The target is a glutaredoxin family protein from Tessaracoccus: MAPAARVRLLTRSGCHLCEDAERIVQRTCQARGATYALVDVDSDEALKAEFSDHVPVLIIDDVVRSYWFVDEAALANWL

The starting antibody Fv, with each chain numbered sequentially (H: marks heavy, L: light, and target residues take no prefix), is: VH: DVKLVESGGGLVKPGGSLKLSCAASGFTFSKATLSWVRQTPEKRLEWVAIIFQDGNVKYYSDSVKGRFTISRDNAKNTLYLQMSSLKSEDTAMYYCTRVIVTDDNDLVMDYWGQGTSVTVSS VL: DIQMTQSPASLSASVGETVTITCRASGNVYKFLAWYQQKQGKSPQLLVYNADTLADGVPSRFSGSGSGTQYSLKINSLQPEDFGSYYCQHGYSLPFTFGGGTKLEIK

A model of the two together, with the target as the first chain:
């Protein structure tokens, strides 16, 4: 099994903000040699209840860092 | 019924400070995303700031960044805007809004308060 | 930043007429566009979202349309309660920006 990713991006199908956020996360993580995981918010009732209205959600080391928008410079600094 | 009621506006000199409040009811405040929008005397609408449900994620327009601080008290169902270093161009009606994402991922302000007036003049 | 250019700035029309207000974005907003109505002395209220979906309680004489950078709000069979100002807003990214507004006056 692959090790758990330090960066998690909570997303939903058909979400344009999620697509934009993913491009930034993928690019930044690749540049810094970090891994990330996409998590479908609708596949887990607890995540859906907590985050459904705020996807995409950026979580790093179990801390929520942003909602809806990802700041590329901030993400790079945390990695 | 959703209600958003702003207060704290007034007349202030340039360089001064003012703190606006927005009392909310009719929805689960602690799960909501909230924003300030202002309307200038020329009737232009300008987004000012947004704050997410936990109070730790915030964004500001470039025109107010560094001078204004958005905050919330979820125990009191109240949104705040601390304004400092006020300029004449900050003169406006300030509205508290709720921001939602629609099913098709549009970001819209579905409820607006009645506004509180801020005038910055000598 | 995406800028919204709205026209006309003001418009006079009679009850029963059909009017159209337009909004142009400086970049593609992918139908993430809302229209707000502001009646005299009141705050704005959401009228249309996603370019063409009416908010709850909005009469069917209102319709929104458009894609890409070009959007319109049409009011068929204008009623006295429709006078006021109308604003478009994109919800695609931050900052949220609004059109300059259209003041609709009833003759």
């Amino acid at each position: 099994m692959a090790p758990a990713a330090r960066v998690r991006l909570l997303t939903r199908s058909g979400c344009h903000l999620c697509e934009d956020a993913e491009r930034i996360v993928q690019r930044t993580c690749q540049a810094r040699g970090a891994t990330y995981a996409l998590v479908d918010v609708d596949s887990d009732e607890a995540l859906k209840a907590e985050f459904s209205d705020h996807v995409p959600v950026l979580i790093i080391d179990d801390v929520v860092r942003s909602y809806w928008f990802v700041d590329e410079a901030a993400l790079a600094n945390w990695l | 019924d959703v209600k958003l009621v702003e207060s704290g506006g007034g007349l202030v000199k340039p360089g001064g400070s003012l703190k606006l409040s927005c009392a909310a009811s009719g929805f689960t405040f602690s799960k909501a995303t909230l924003s300030w929008v202002r309307q200038t005397p020329e009737k232009r609408l300008e987004w000012v700031a947004i704050i997410f449900q936990d109070g730790n994620v915030k964004y500001y327009s470039d025109s107010v960044k560094g001078r204004f601080t958005i905050s919330r008290d979820n125990a009191k169902n109240t949104l705040y805007l601390q304004m400092s270093s006020l300029k004449s161009e900050d003169t406006a009606m300030y509205y508290c809004t709720r921001v939602i994402v629609t099913d098709d991922n549009d970001l819209v302000m579905d409820y607006w308060g009645q506004g509180t007036s801020v005038t910055v003049s000598s | 930043d995406i800028q919204m250019t709205q026209s006309p700035a003001s418009l006079s029309a009679s009850v029963g007429e059909t009017v159209t207000i337009t909004c142009r974005a400086s970049g593609n907003v992918y139908k993430f566009l809302a229209w707000y109505q502001q009646k005299q002395g009141k705050s704005p209220q959401l009228l249309v979202y996603n370019a063409d979906t009416l908010a709850d309680g909005v009469p069917s004489r209102f319709s929104g349309s458009g894609s890409g950078t070009q959007y319109s709000l049409k009011i068929n069979s204008l009623q006295p309660e429709d006078f006021g100002s109308y604003y478009c807003q994109h919800g695609y990214s931050l900052p949220f920006t609004f059109g300059g507004g259209t003041k609709l006056e009833i003759k």

All structures and changes in binding described here are computed predictions, not laboratory measurements.

Trial 1 makes L:p.Phe32Tyr/L:p.Tyr92Trp, and the predicted effect is unfavorable for binding. Both original rings, in CDR-L1 and CDR-L3, rest against the target's His16. The variant cannot be placed reliably, so crowding by the added hydroxyl or the larger indole is only a possibility. The starting design remains the current lead.

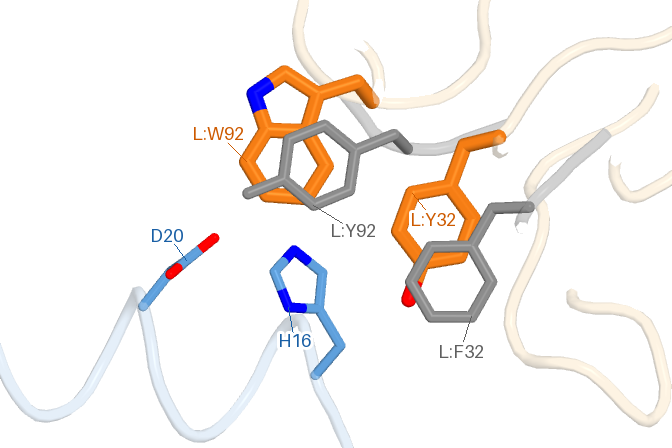
L:p.Phe32Tyr/L:p.Tyr92Trp beside His16 and Asp20, with old side chains gray, new ones orange and target residues blue. Each close-up shows one of several predicted models, with close polar atoms joined by dashes; the description keeps to bonds found in a majority of the models.

Under H:p.Ile50Tyr/H:p.Asn105Ser, trial 2, predicted binding is worse. In the current lead, H:Ile50 in CDR-H2 touches Trp68, while H:Asn105 in CDR-H3 meets Cys15 and hydrogen-bonds to the Gly14 backbone. Tyrosine may be too bulky or serine too short, but no dependable structure emerges to separate these explanations.

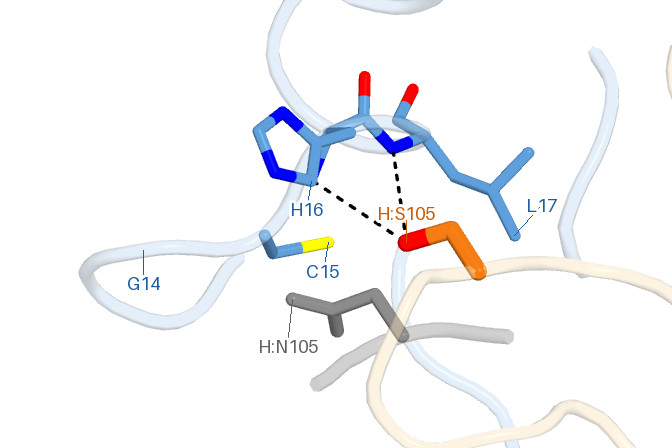
H:p.Asn105Ser with target residues Gly14, Cys15, His16 and Leu17.

In trial 3, L:p.Leu94Gln is expected to leave the antibody less able to bind. This CDR-L3 leucine lies against Phe69. The variant's binding geometry is uncertain, though a polar amide is plausibly a poorer partner for a phenyl ring.

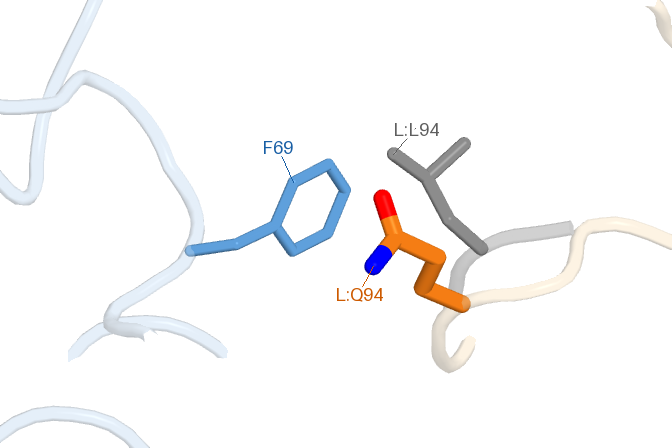
L:p.Leu94Gln with the target's Phe69.

Swapped into the current lead in trial 4, H:p.Val57Leu impairs predicted binding. H:Val57 in CDR-H2 sits on the target strand carrying Ser66 and Tyr67. A compact, beta-branched side chain may fit there better than the longer leucine, although there is no trustworthy model of the new contacts.

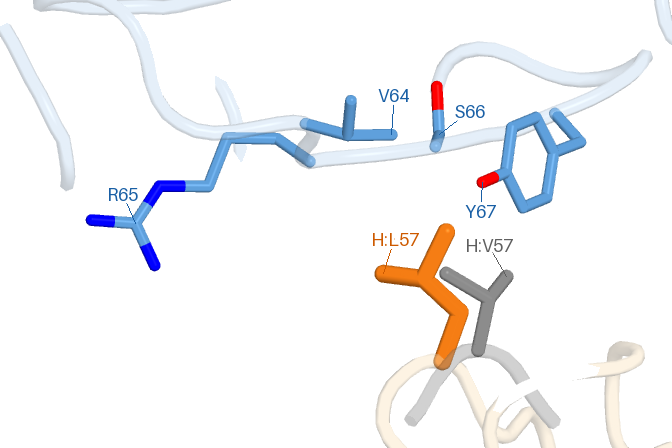
H:p.Val57Leu with target residues Val64 through Tyr67.

Trial 5 makes H:p.Leu107Pro/L:p.Phe96Trp, and the predicted effect is favorable for binding. In CDR-H3, proline keeps the leucine's contacts with Leu17 and Trp68 but gives up Phe69. In CDR-L3, tryptophan reaches Phe69, whereas the original phenylalanine had no consistent target contact. L:Phe32 also gains Leu17, while L:Tyr92 loses His16. The larger ring may fill space while proline stiffens the neighboring loop, but neither mutation is tested alone. Both are carried forward.

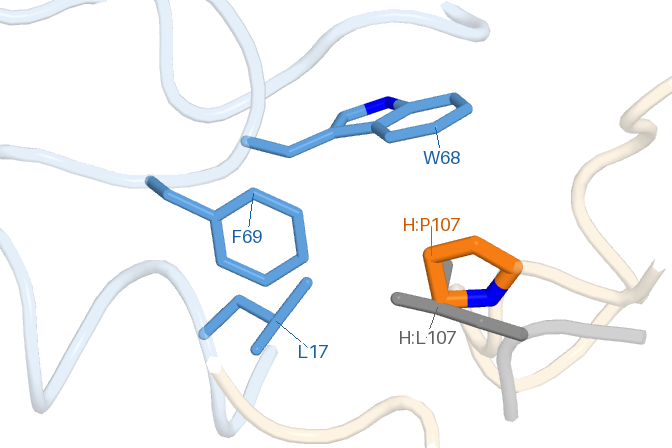
H:p.Leu107Pro with target residues Leu17, Trp68 and Phe69.

Under H:p.Asp54Ser/L:p.Ser93Val, trial 6, modelled binding is worse. In CDR-H2, serine loses the aspartate's hydrogen bond to Tyr67, and H:Gln53 loses its own bond to that residue. The CDR-L3 valine only grazes Leu17 and Phe69, much as serine grazed Phe69. H:Pro107 leaves Leu17, while H:Tyr59 settles against Phe69 and H:Val101 against Trp68. The losses apparently outweigh this added packing.

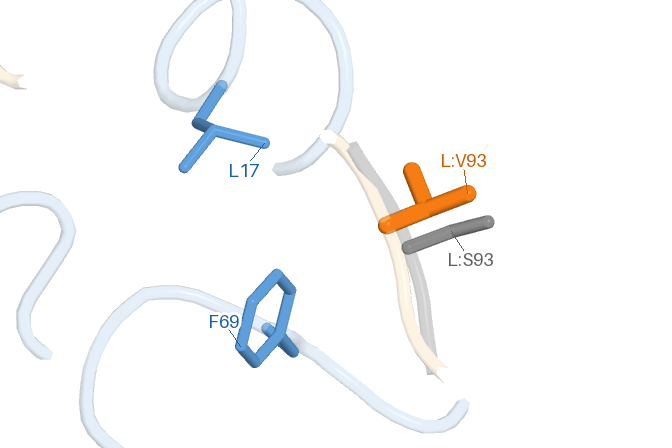
L:p.Ser93Val with target residues Leu17 and Phe69.

In trial 7, H:p.Asp54Val/H:p.Asn105Glu is expected to leave the antibody less able to bind. Glutamate trades the asparagine's Cys15 contact for a salt bridge with Arg12. Valine cannot accept a side-chain hydrogen bond, and Tyr67 again loses its bonds to heavy-chain positions 53 and 54. The repeated pattern suggests that H:Asp54 matters, although both trials include another mutation.

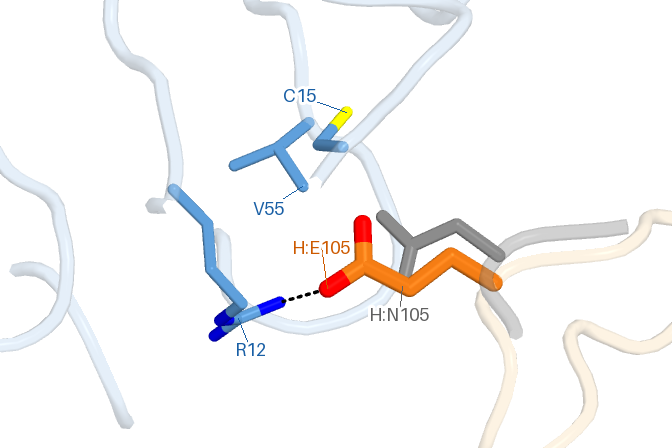
H:p.Asn105Glu with target residues Arg12, Cys15 and Val55.

Swapped into the current lead in trial 8, H:p.Phe52Tyr/L:p.Phe32Leu severely impairs predicted binding. H:Phe52 in CDR-H2 nestles among His54, Tyr67 and Trp68, and L:Phe32 covers the helix residues His16 and Leu17. Burying a hydroxyl at the first site or losing a flat ring at the second could be costly, but the modelled complex is too uncertain to tell.

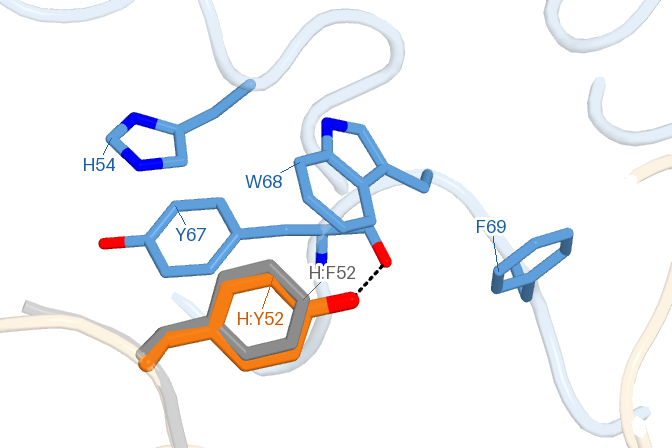
H:p.Phe52Tyr with target residues His54, Tyr67, Trp68 and Phe69.

Trial 9 makes L:p.Gly91Tyr, and the predicted effect is about neutral for binding. Despite its size, tyrosine at this CDR-L3 position only brushes Phe69, as glycine does, so the ring seems to add little interface. Elsewhere, H:Val101 gains contact with Trp68. The mutation is not kept.

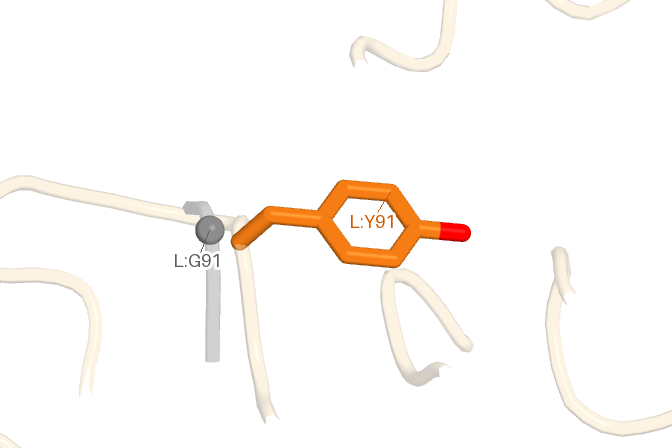
L:p.Gly91Tyr, with no target residue near enough to draw.

Under L:p.Tyr30Asp, trial 10, computed binding is worse. The CDR-L1 tyrosine leans on His16, which the shorter aspartate scarcely reaches, and H:Val101 shifts from Asp53 to Trp68. From this position, a broad ring appears to serve the histidine better than a negative charge.

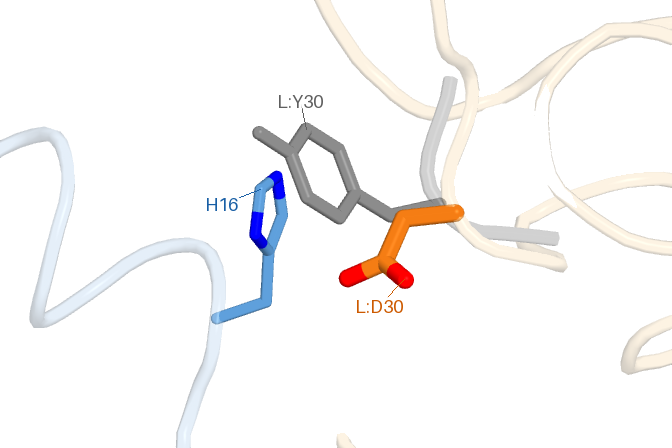
L:p.Tyr30Asp with the target's His16.

In trial 11, H:p.Thr33Val/L:p.Val29Ile is expected to leave the antibody about as able to bind. Valine resembles threonine in shape and preserves the CDR-H1 contact with Trp68, while neither residue at CDR-L1 position 29 steadily engages the target. H:Val101 gains Trp68 and L:Tyr92 regains His16, perhaps offsetting a lost hydrogen bond from H:Gln53 to Tyr67. The current lead is unchanged.

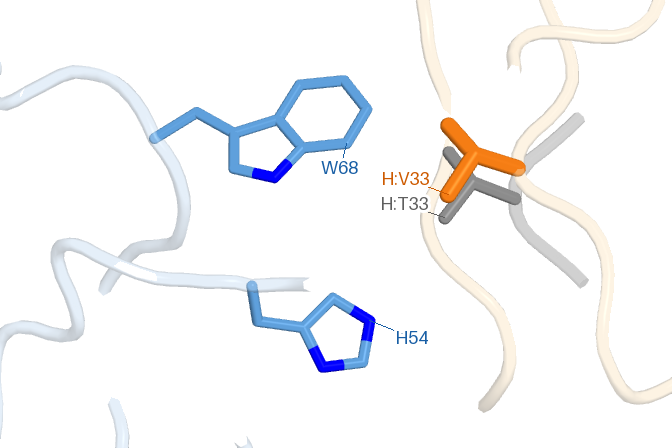
H:p.Thr33Val with target residues His54 and Trp68.

Swapped into the current lead in trial 12, L:p.Gly91Ser boosts predicted binding. Serine only skims Phe69, like glycine and tyrosine, so its own contacts do not explain the gain. Its neighbor L:Tyr92 returns to His16, suggesting that a small side chain may settle the loop in a way the bulky tyrosine does not. The mutation is kept.

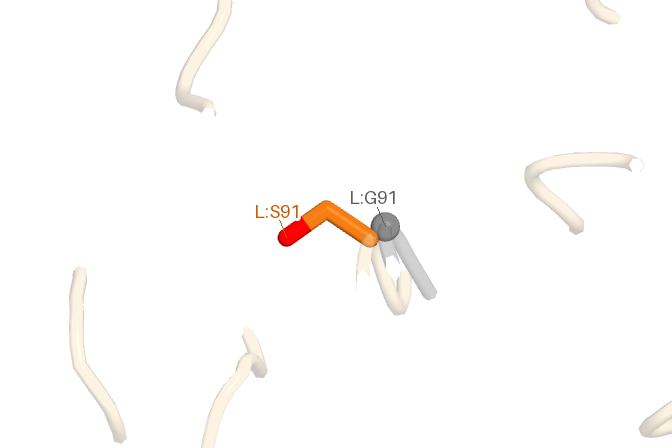
L:p.Gly91Ser, with no target residue near enough to draw.

Trial 13 makes H:p.Gln53His, and the predicted effect is favorable for binding. The CDR-H2 glutamine hydrogen-bonds to His54 and Tyr67 and lies against the latter. Histidine keeps the His54 bond and presses against both rings. It gives up the Tyr67 bond, but the one from H:Asp54 reappears. Imidazole probably suits this site by combining a flat face with hydrogen bonding. The mutation joins the current lead.

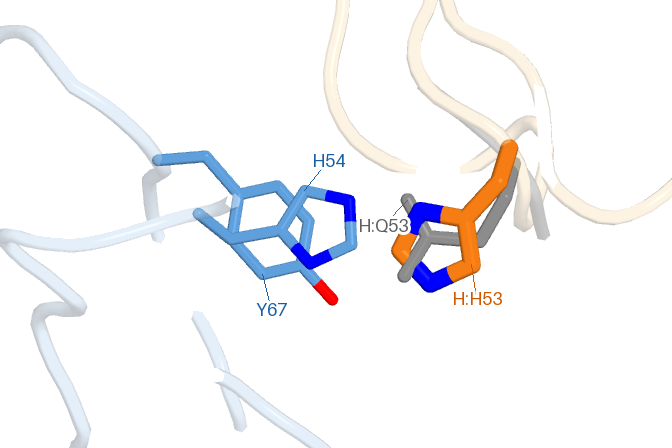
H:p.Gln53His with target residues His54 and Tyr67.

Under L:p.Tyr92Phe, trial 14, modelled binding is essentially unaffected. Phenylalanine retains the tyrosine's contacts with His16 and Leu17 and also touches Asp20, implying that the ring does most of the work along this helix. Tyrosine stays.

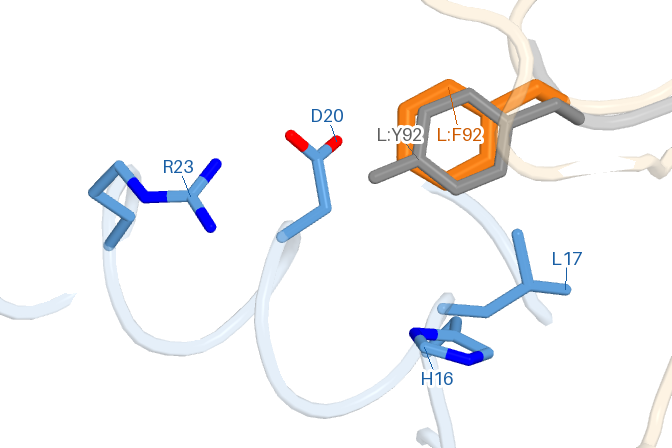
L:p.Tyr92Phe with target residues His16, Leu17, Asp20 and Arg23.

In trial 15, H:p.Asn105Tyr/H:p.Asp106Ile is expected to leave the antibody better able to bind. Asparagine makes only glancing contact with Arg12, Cys15, Leu17 and Val55, whereas tyrosine lies against Arg12, possibly in a cation–pi interaction. Neither residue at position 106 holds a target contact, but removing its charge could affect CDR-H3, so the credit belongs to the pair. Both are carried forward.

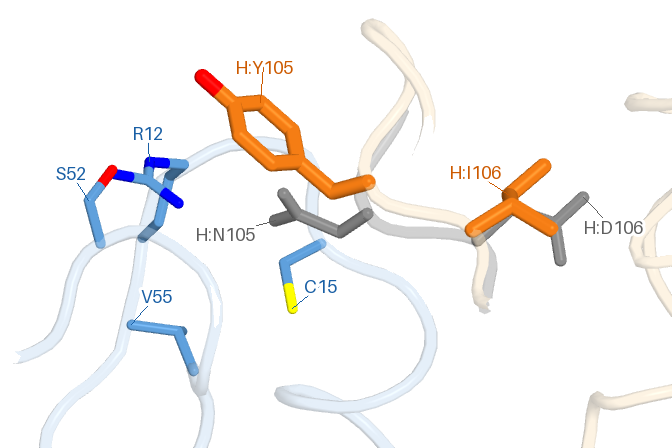
H:p.Asn105Tyr/H:p.Asp106Ile with target residues Arg12, Cys15, Ser52 and Val55.

Swapped into the current lead in trial 16, H:p.Val101Thr/H:p.Tyr105Gly impairs predicted binding. In CDR-H3, threonine exchanges valine's contacts with Asp53 and Trp68 for a hydrogen bond to the Asp53 backbone. Glycine abandons Arg12 and hardly reaches Leu17. H:Ile50 gains Trp68, but H:Phe52 loses His54. The new bond seemingly cannot repay the lost packing.

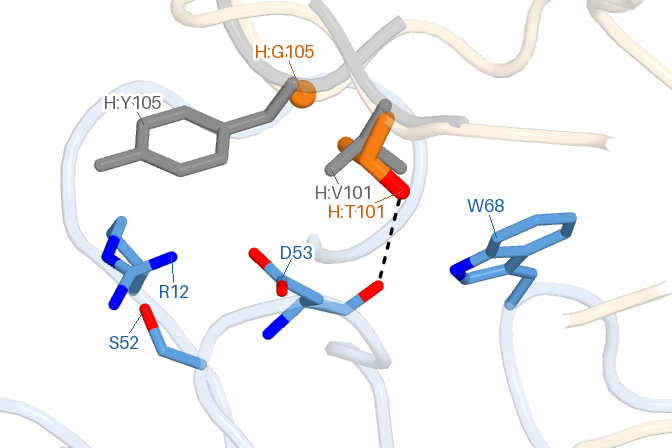
H:p.Val101Thr/H:p.Tyr105Gly with target residues Arg12, Ser52, Asp53 and Trp68.

The best design comes from trial 15 and is predicted to bind far better than the start, with a confidently modelled interface. It carries H:p.Gln53His/H:p.Asn105Tyr/H:p.Asp106Ile/H:p.Leu107Pro and L:p.Gly91Ser/L:p.Phe96Trp.

Its sequence is: VH: DVKLVESGGGLVKPGGSLKLSCAASGFTFSKATLSWVRQTPEKRLEWVAIIFHDGNVKYYSDSVKGRFTISRDNAKNTLYLQMSSLKSEDTAMYYCTRVIVTDDYIPVMDYWGQGTSVTVSS VL: DIQMTQSPASLSASVGETVTITCRASGNVYKFLAWYQQKQGKSPQLLVYNADTLADGVPSRFSGSGSGTQYSLKINSLQPEDFGSYYCQHSYSLPWTFGGGTKLEIK

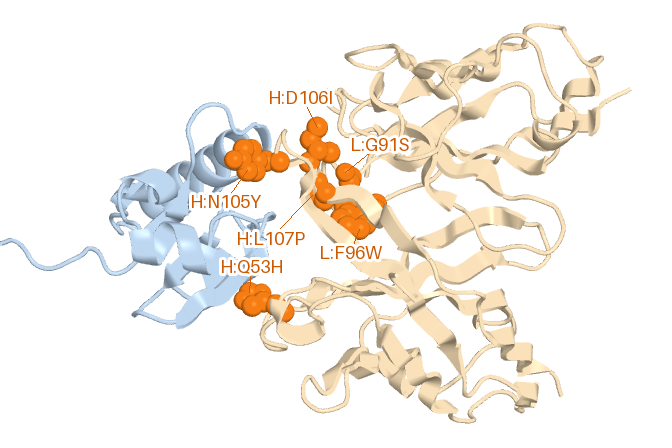
The whole final complex, with the target pale blue, the binder pale orange and side chains that differ from the start as orange spheres.

Overall, the predictions favor close, largely nonpolar cover for the target's Tyr67, Trp68 and Phe69. This comes from aromatic H:Phe52, H:Tyr59 and L:Trp96, alongside aliphatic H:Val57, H:Val99, H:Val101, H:Pro107 and L:Leu94, with threonine or valine tolerated at heavy-chain position 33. Hydrogen bonds complete the patch, from H:His53 to His54, H:Asp54 to Tyr67, and H:Tyr59 to the target backbone.

Along the helix bearing His16 and Leu17, they favor rings at light-chain positions 30, 32 and 92, supported by a small serine at 91. Beside Arg12 they favor H:Tyr105, introduced together with H:Ile106.

They argue against glutamine at light-chain position 94, aspartate at light-chain position 30 and leucine at heavy-chain position 57. Paired mutations also caution against replacing H:Phe52, H:Asp54 or L:Phe32, and against accepting a new salt bridge or hydrogen bond at the expense of established contacts across the interface.